Student: The target is a DUF306 domain-containing protein from Acinetobacter, and its site is a surface made mostly of strands.

Target sequence: MKKNFLLGCALSSGIIFSACSSTPPEVKVVQANNLAHLQGKVWIVSQIGSQPITYAQNAQTANIEFSPTEARFSGSDSCNRIMGSYQADNLNNISLGQVASTQMACLSNNGQIEQAYQQALQHVAKYTVNHQQLVLLDAEGNALVTFISPIQPR

Starting 68-residue minibinder: NPPGFRLRYNPDKGSPETLVDLAFAAAREQGLPSYRDFLRELRRVIRENMRNDPEARRRAFAFMRERQ

The predicted pose of the binder on its target:
Amino acid sequence: MKKNFLLGCALSSGIIFSACSSTPPEVKVVQANNLAHLQGKVWIVSQIGSQPITYAQNAQTANIEFSPTEARFSGSDSCNRIMGSYQADNLNNISLGQVASTQMACLSNNGQIEQAYQQALQHVAKYTVNHQQLVLLDAEGNALVTFISPIQPR
Amino acid sequence: NPPGFRLRYNPDKGSPETLVDLAFAAAREQGLPSYRDFLRELRRVIRENMRNDPEARRRAFAFMRERQ
């Protein structure tokens, strides 16, 4: 006999009638997880200060990757491998420690990219990041280096 | 496969000891041709980068000896 109430009572009461039984999905304002965007992927330099970077054909890129486990970064200044220490938080603060690099002679004009990139890294104090772009900034919020991700987000 | 590396010491970016630690880590990754060449290069880097900071230089050399 409960089946004859299914037409009017049990089946239709929650599904057919009411938006009141379905709240809008709560849009979770996820706390910024900037470290998750920053770490564990390669960032390619696209701009230093106000100067866009155009790489020569077959040139090594200037790039950086932040290790999530060792508080170290590694990459290239377009000419030499680089590595160093860093600290970053989930807000917008980052600091880079000392930088070690190889001492290969630079090919072509990559020495200008190397010098500009390494000088910019000395002044880094803040960062902004999303799935496509990383910007390293000085303490005043001026953009020092802009990076792009080589892997497009979904 | 040229040996060698460049360090830039900035006292606001860490201690002399952290620079020496980084140098040893960098040498391990680069596969230097001899331990003697590594120590020579590290001493040169310390002297050049810390030429105006004798306390940092003394700490760096002391820590370098401890790491050997």

How do they meet?

Tutor: The structures and binding outcomes here all come from computation, not measurement. A binder strand and its preceding loop pair with the backbone of target V99 and S101, while the binder's first helix covers target M83, G84 and A100.

Student: The first trial changes the binder's Y to I at position 9 and M to Y at position 50. What happens?

Tutor: Y9, on the strand, grazes target Q98, and M50, in the second helix, has no stable contact. The pair ranks about the same, so the start remains the current lead. I9 rests against target Q98 and A100, Y50 brushes Q98, and the backbone pairing slides toward Q103.

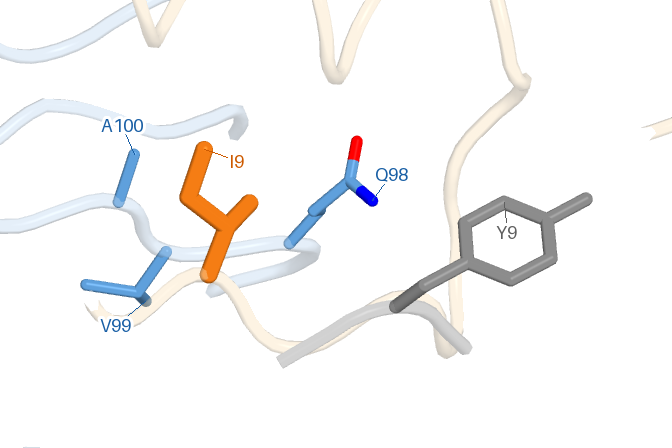
Y to I at position 9, with the old binder overlaid on the new pose, shows the old side chain gray, the new orange, and target Q98, V99 and A100 blue. Dashes in these pictures mark polar contacts in a single prediction; the discussion ignores those that don't recur across predictions.

Student: What about F to I at position 5, K to R at position 13, L to F at position 22 and Q to F at position 30?

Tutor: In the loops, F5 hydrogen-bonds through its backbone to target Q103, and K13 meets target G97 and Q122. On the first helix, L22 covers the patch around target M83, and Q30 touches target T102. This is a predicted gain and becomes the current lead. I5 reaches target A100, R13 bonds to target S95, and F22 keeps leucine's partners. F30 spans target R81 to M83 and A100 to T102, a plausible source of the gain, though no mutation is isolated.

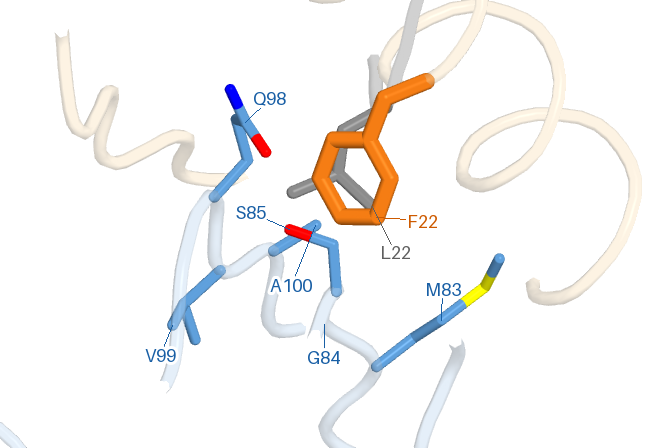
L to F at position 22 appears with target M83, G84 and Q98 to A100.

Student: And R to E at position 6 with F to Q at position 30?

Tutor: Loop residue R6 pairs with target S101's backbone and leans on Q103, while F30 bridges two target strands. The variant is far less likely to bind, by the model. It has no reliable placement, so lost aromatic packing and reversed charge are only possible explanations.

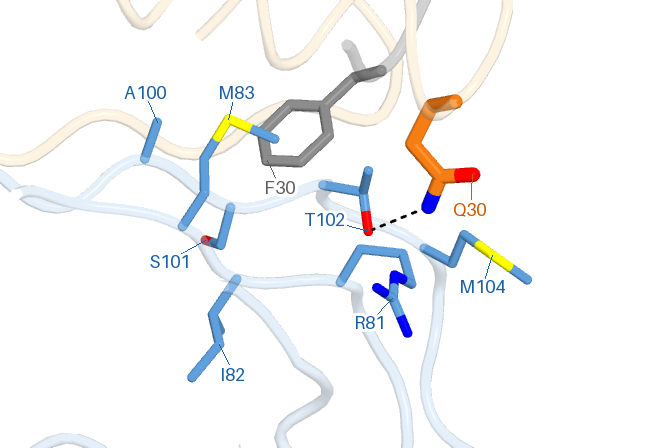
F to Q at position 30 is shown with target R81 to M83 and A100 to T102.

Student: How about R to T at position 6 and T to W at position 18?

Tutor: R6 lies along target S101 and Q103, and T18, in the first helix, lacks a lasting contact. The predicted loss is large. No dependable complex emerges to show whether shortening one side chain or enlarging the other is responsible.

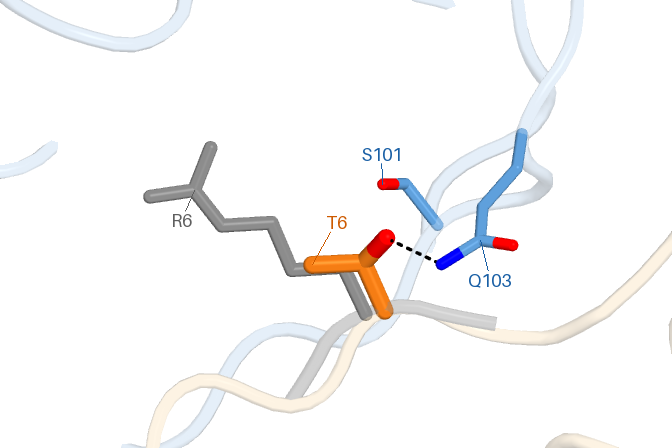
R to T at position 6 appears beside target S101 and Q103.

Student: What comes of P to W at position 3 and R to Y at position 6?

Tutor: Loop residue P3 touches target M104, and R6 meets target S101 and Q103. This ranks worse. Y6 keeps those partners, but W3 makes no stable contact and binder G4 loses its backbone bond to target Q103, suggesting a loosened loop.

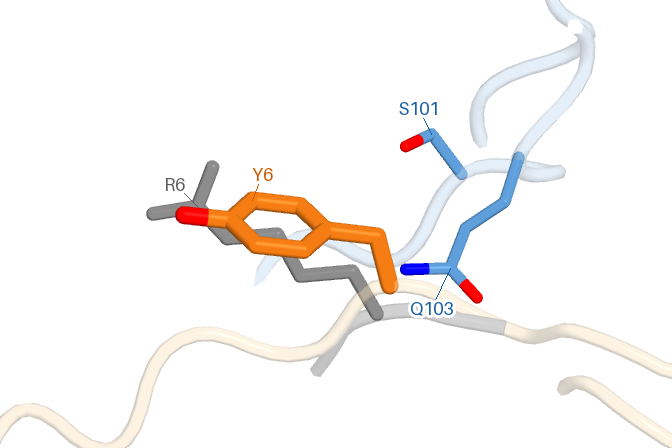
R to Y at position 6 is drawn with target S101 and Q103.

Student: Suppose we take I to K at position 5, R to K at position 8, R to G at position 13 and L to F at position 19?

Tutor: I5 touches target A100, R8 meets target V99 and Q122, R13 meets target S95 and G97, and L19 grazes target Q98. The set is predicted to be very harmful. Its placement is uncertain, though glycine necessarily removes any side-chain packing at position 13.

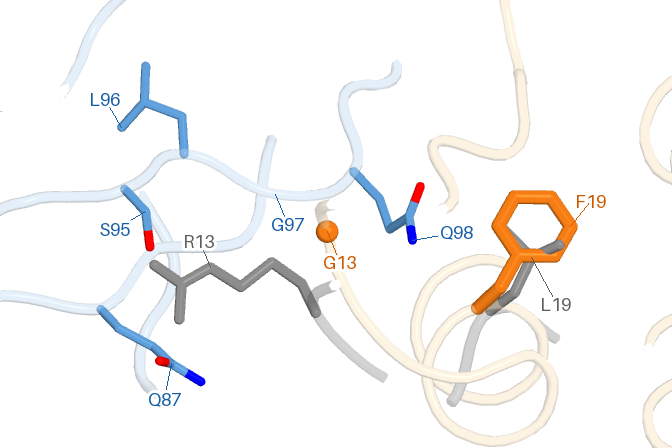
R to G at position 13 and L to F at position 19 appear with target S95 to Q98.

Student: And R to D at position 6, Y to E at position 9, and A to E at positions 25 and 26?

Tutor: R6 meets target S101 and Q103, Y9 rests on target Q98, and both helix alanines skim target M83. This ranks far worse, with no trustworthy arrangement. Crowding acids near a partly nonpolar surface may be costly, since they must shed water.

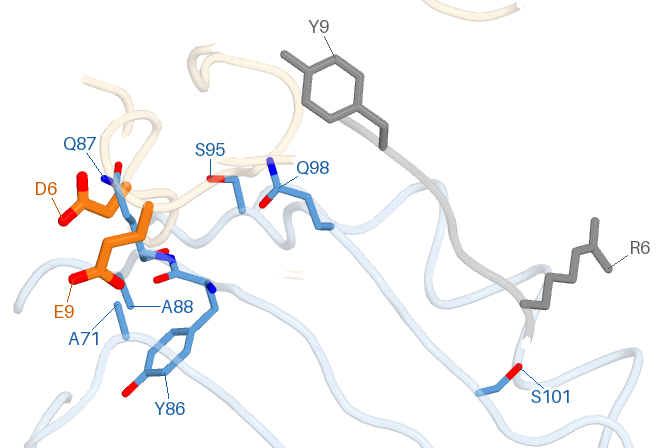
R to D at position 6 and Y to E at position 9 are overlaid on the earlier pose, with target residues including S95, Q98 and S101.

Student: What of R to K at position 13 with M to Y at position 50?

Tutor: R13 bonds to target S95 and lies against S95 and G97, while M50 has no regular partner. The result is a predicted loss. K13 keeps the bond and the G97 contact, and Y50 stays unengaged. Reduced packing on target S95 might contribute, although binder R8 gains a bond to target Q118.

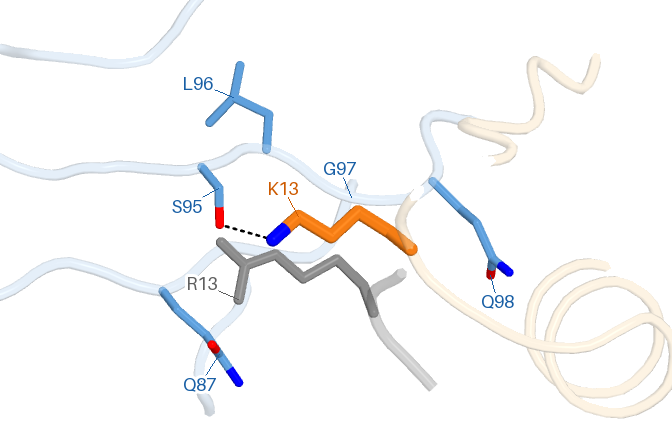
R to K at position 13 is shown with target S95 to Q98.

Student: And R to K at position 13 with F to L at position 22?

Tutor: R13 meets target S95 and G97, and F22 covers target M83, G84 and Q98 to A100. This variant is more likely to bind, by the model, and becomes the current lead. K13 now bonds to the backbone of target L96 and Q122, and L22 covers the same patch, though binder R8 loses its pairing with target V99. Leucine may let the helix settle more comfortably. Only I5 and F30 now differ from the start.

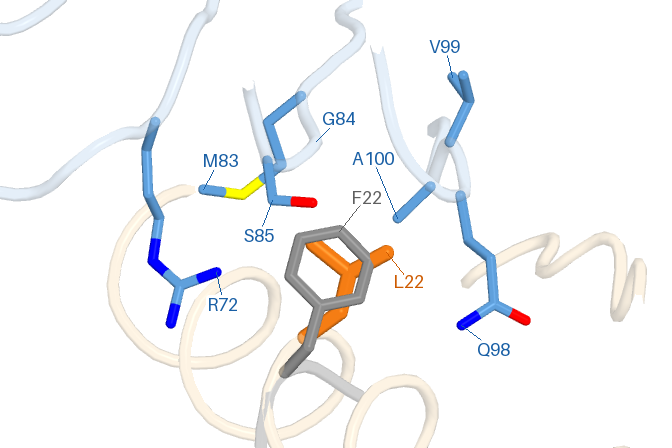
F to L at position 22 appears with target M83, G84 and Q98 to A100.

Student: How do E to D at position 29 and F to H at position 30 fare?

Tutor: Both helix residues touch target R81 and M83, and F30 also reaches target I82, S101 and T102. The pair is predicted to be very harmful. D29 retains only target M83, and H30 only target R81 and T102. Smaller, more polar side chains probably cover this surface poorly.

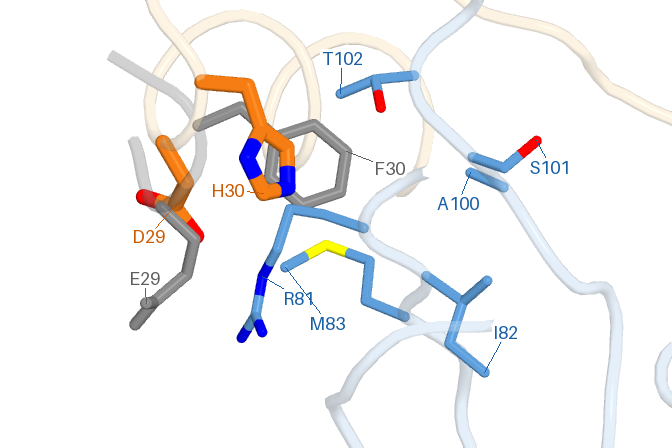
F to H at position 30 and E to D at position 29 appear with target R81 to M83 and A100 to T102.

Student: What about G to L at position 14 and F to V at position 30?

Tutor: Loop residue G14 brushes target Q98, and F30 spans the patch between target M83 and T102. This ranks far worse and yields no convincing complex. Valine may be too short, or the loop may need glycine's flexibility.

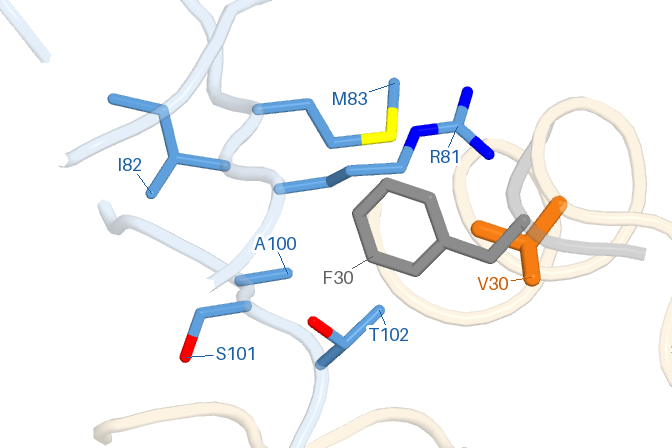
F to V at position 30 is overlaid on the earlier pose beside target R81 to M83 and A100 to T102.

Student: And E to Y at position 29 with F to R at position 61?

Tutor: E29 meets target R81 and M83, while F61, in the third helix, makes no consistent contact. The pair is predicted to be harmless, ranking about level, so the current lead stays. Y29 adds target S74, but binder N10 and A26 lose contacts, perhaps offsetting it.

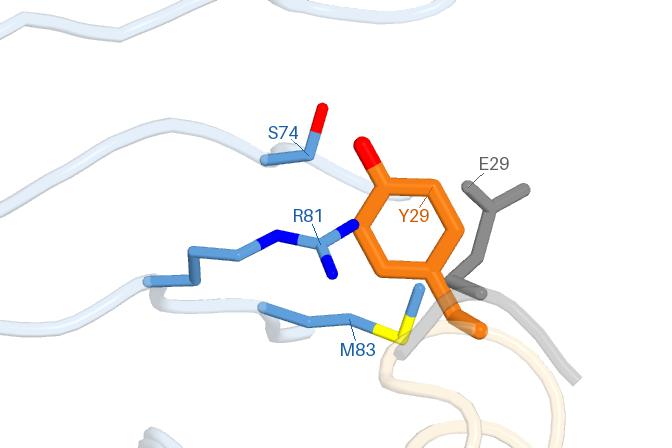
E to Y at position 29 is drawn with target S74, R81 and M83.

Student: What do Y to I at position 9 and M to Y at position 50 do in the current lead?

Tutor: Y9 skims target Q98, and M50 has no stable partner. Here the pair is predicted to be helpful and is carried forward. I9 sits on target A100, Y50 grazes target Q98, and the backbone pairing shifts, joining binder R6 to target Q103 and binder R8 to target S101. These mutations make little difference in the starting design, so their benefit seems to depend on I5, F30 or both.

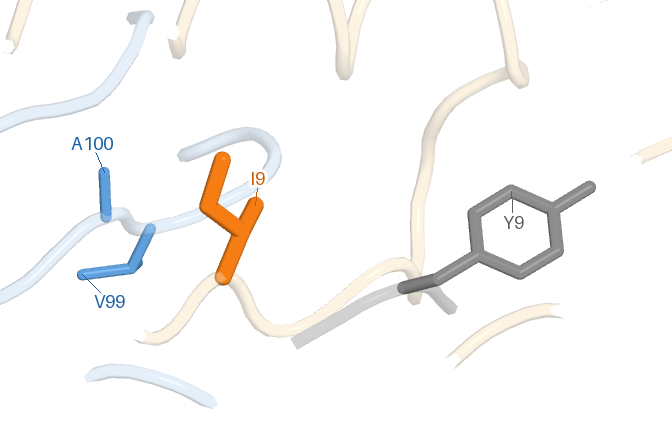
Y to I at position 9 appears with target V99 and A100, the old binder overlaid on the new pose.

Student: How about N to L at position 10 and R to L at position 44?

Tutor: Strand residue N10 pairs with target V99's backbone, and R44, in the second helix, brushes target Q103. The predicted loss is large. L10 keeps the pairing and adds packing, but L44 disengages, binder P11 loses its bond to target Q98, and binder K13 leaves target G97. The loop after the strand may be disturbed.

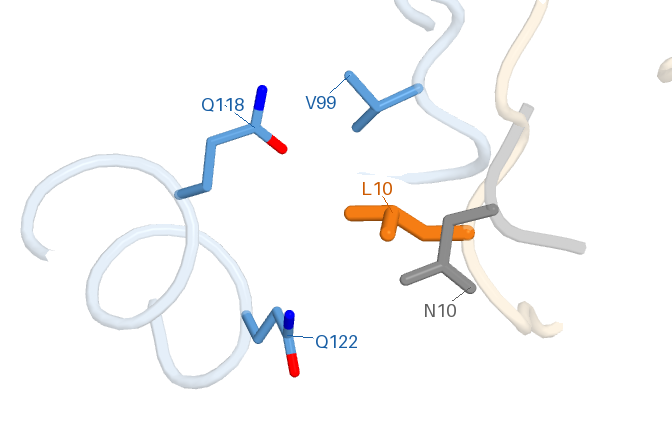
N to L at position 10 is shown with target V99, Q118 and Q122.

Student: And I to F at position 9, P to L at position 11, S to N at position 15 and A to L at position 26?

Tutor: I9 touches target A100, the loop backbones of P11 and S15 bond to target Q98, and A26 skims target M83 and A100. This is far less likely to bind, by the model. F9, L11 and L26 all add packing, yet binder N15 and T18 lack the earlier bonds to target Q98, and binder L22 and F30 lose some coverage. The added bulk may displace the helix.

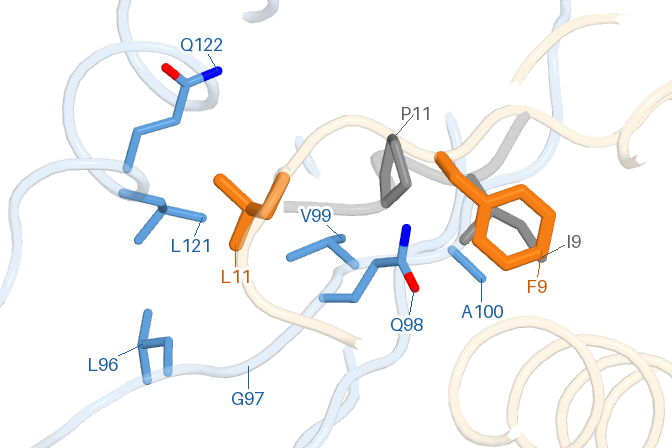
P to L at position 11 and I to F at position 9 appear with target L96 to A100 and Q122, the old binder overlaid on the new pose.

Student: What about P to E at position 3, R to E at position 6, P to F at position 11 and T to E at position 18?

Tutor: P3 now has no lasting contact, R6 pairs with and leans on target Q103, and P11 and T18 bond to target Q98. This ranks far worse. E3 stays unengaged, E6 keeps only the backbone bond, and F11 and E18 merely graze target Q98. Binder S15 and L19 also lose their bonds to that glutamine, so a broken polar network is a likely cause.

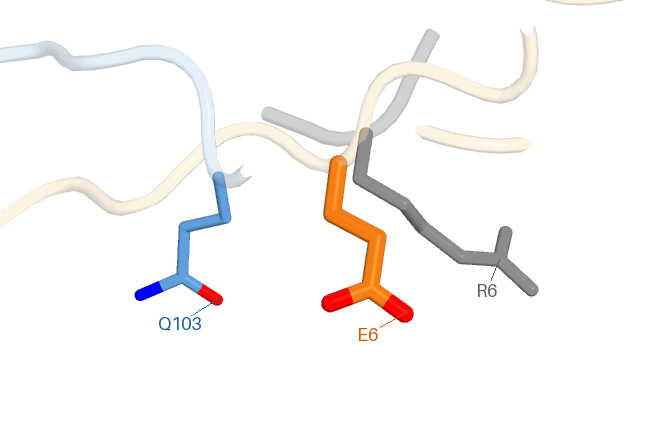
R to E at position 6 is drawn beside target Q103.

Student: Which design ranks best overall?

Tutor: The one carrying I5, I9, F30 and Y50 ranks far better than the start, with a confidently predicted interface.

Its sequence: NPPGIRLRINPDKGSPETLVDLAFAAAREFGLPSYRDFLRELRRVIRENYRNDPEARRRAFAFMRERQ

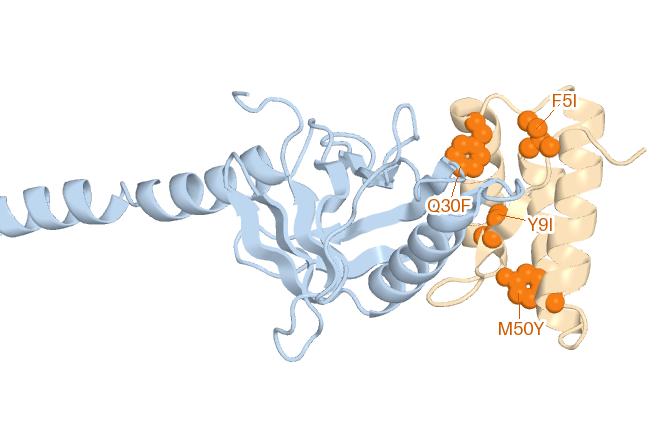
The whole complex shows the target pale blue, the binder pale orange, and side chains that differ from the start as orange spheres.

Student: So what does this target want from a binder?

Tutor: The predictions favor backbone pairing from binder R6, R8 and N10 to target Q103, S101 and V99, with nonpolar I5 on target T102 and I9 on target A100. On the helix, they favor leucine at position 22 over target M83 and A100, and phenylalanine's broad ring at position 30, with E29 forming a salt bridge to target R81. They also favor lysine at position 13 reaching target Q122's backbone, and hydrogen bonds to target Q98 from small, polar T18 and the backbones of binder P11, S15 and L19.

They disfavor smaller or polar replacements for F30, replacing R6, adding acids along the interface, and bulk that disrupts the bonds around target Q98. Each warning rests on combined mutations, so the cost of any single one remains an inference.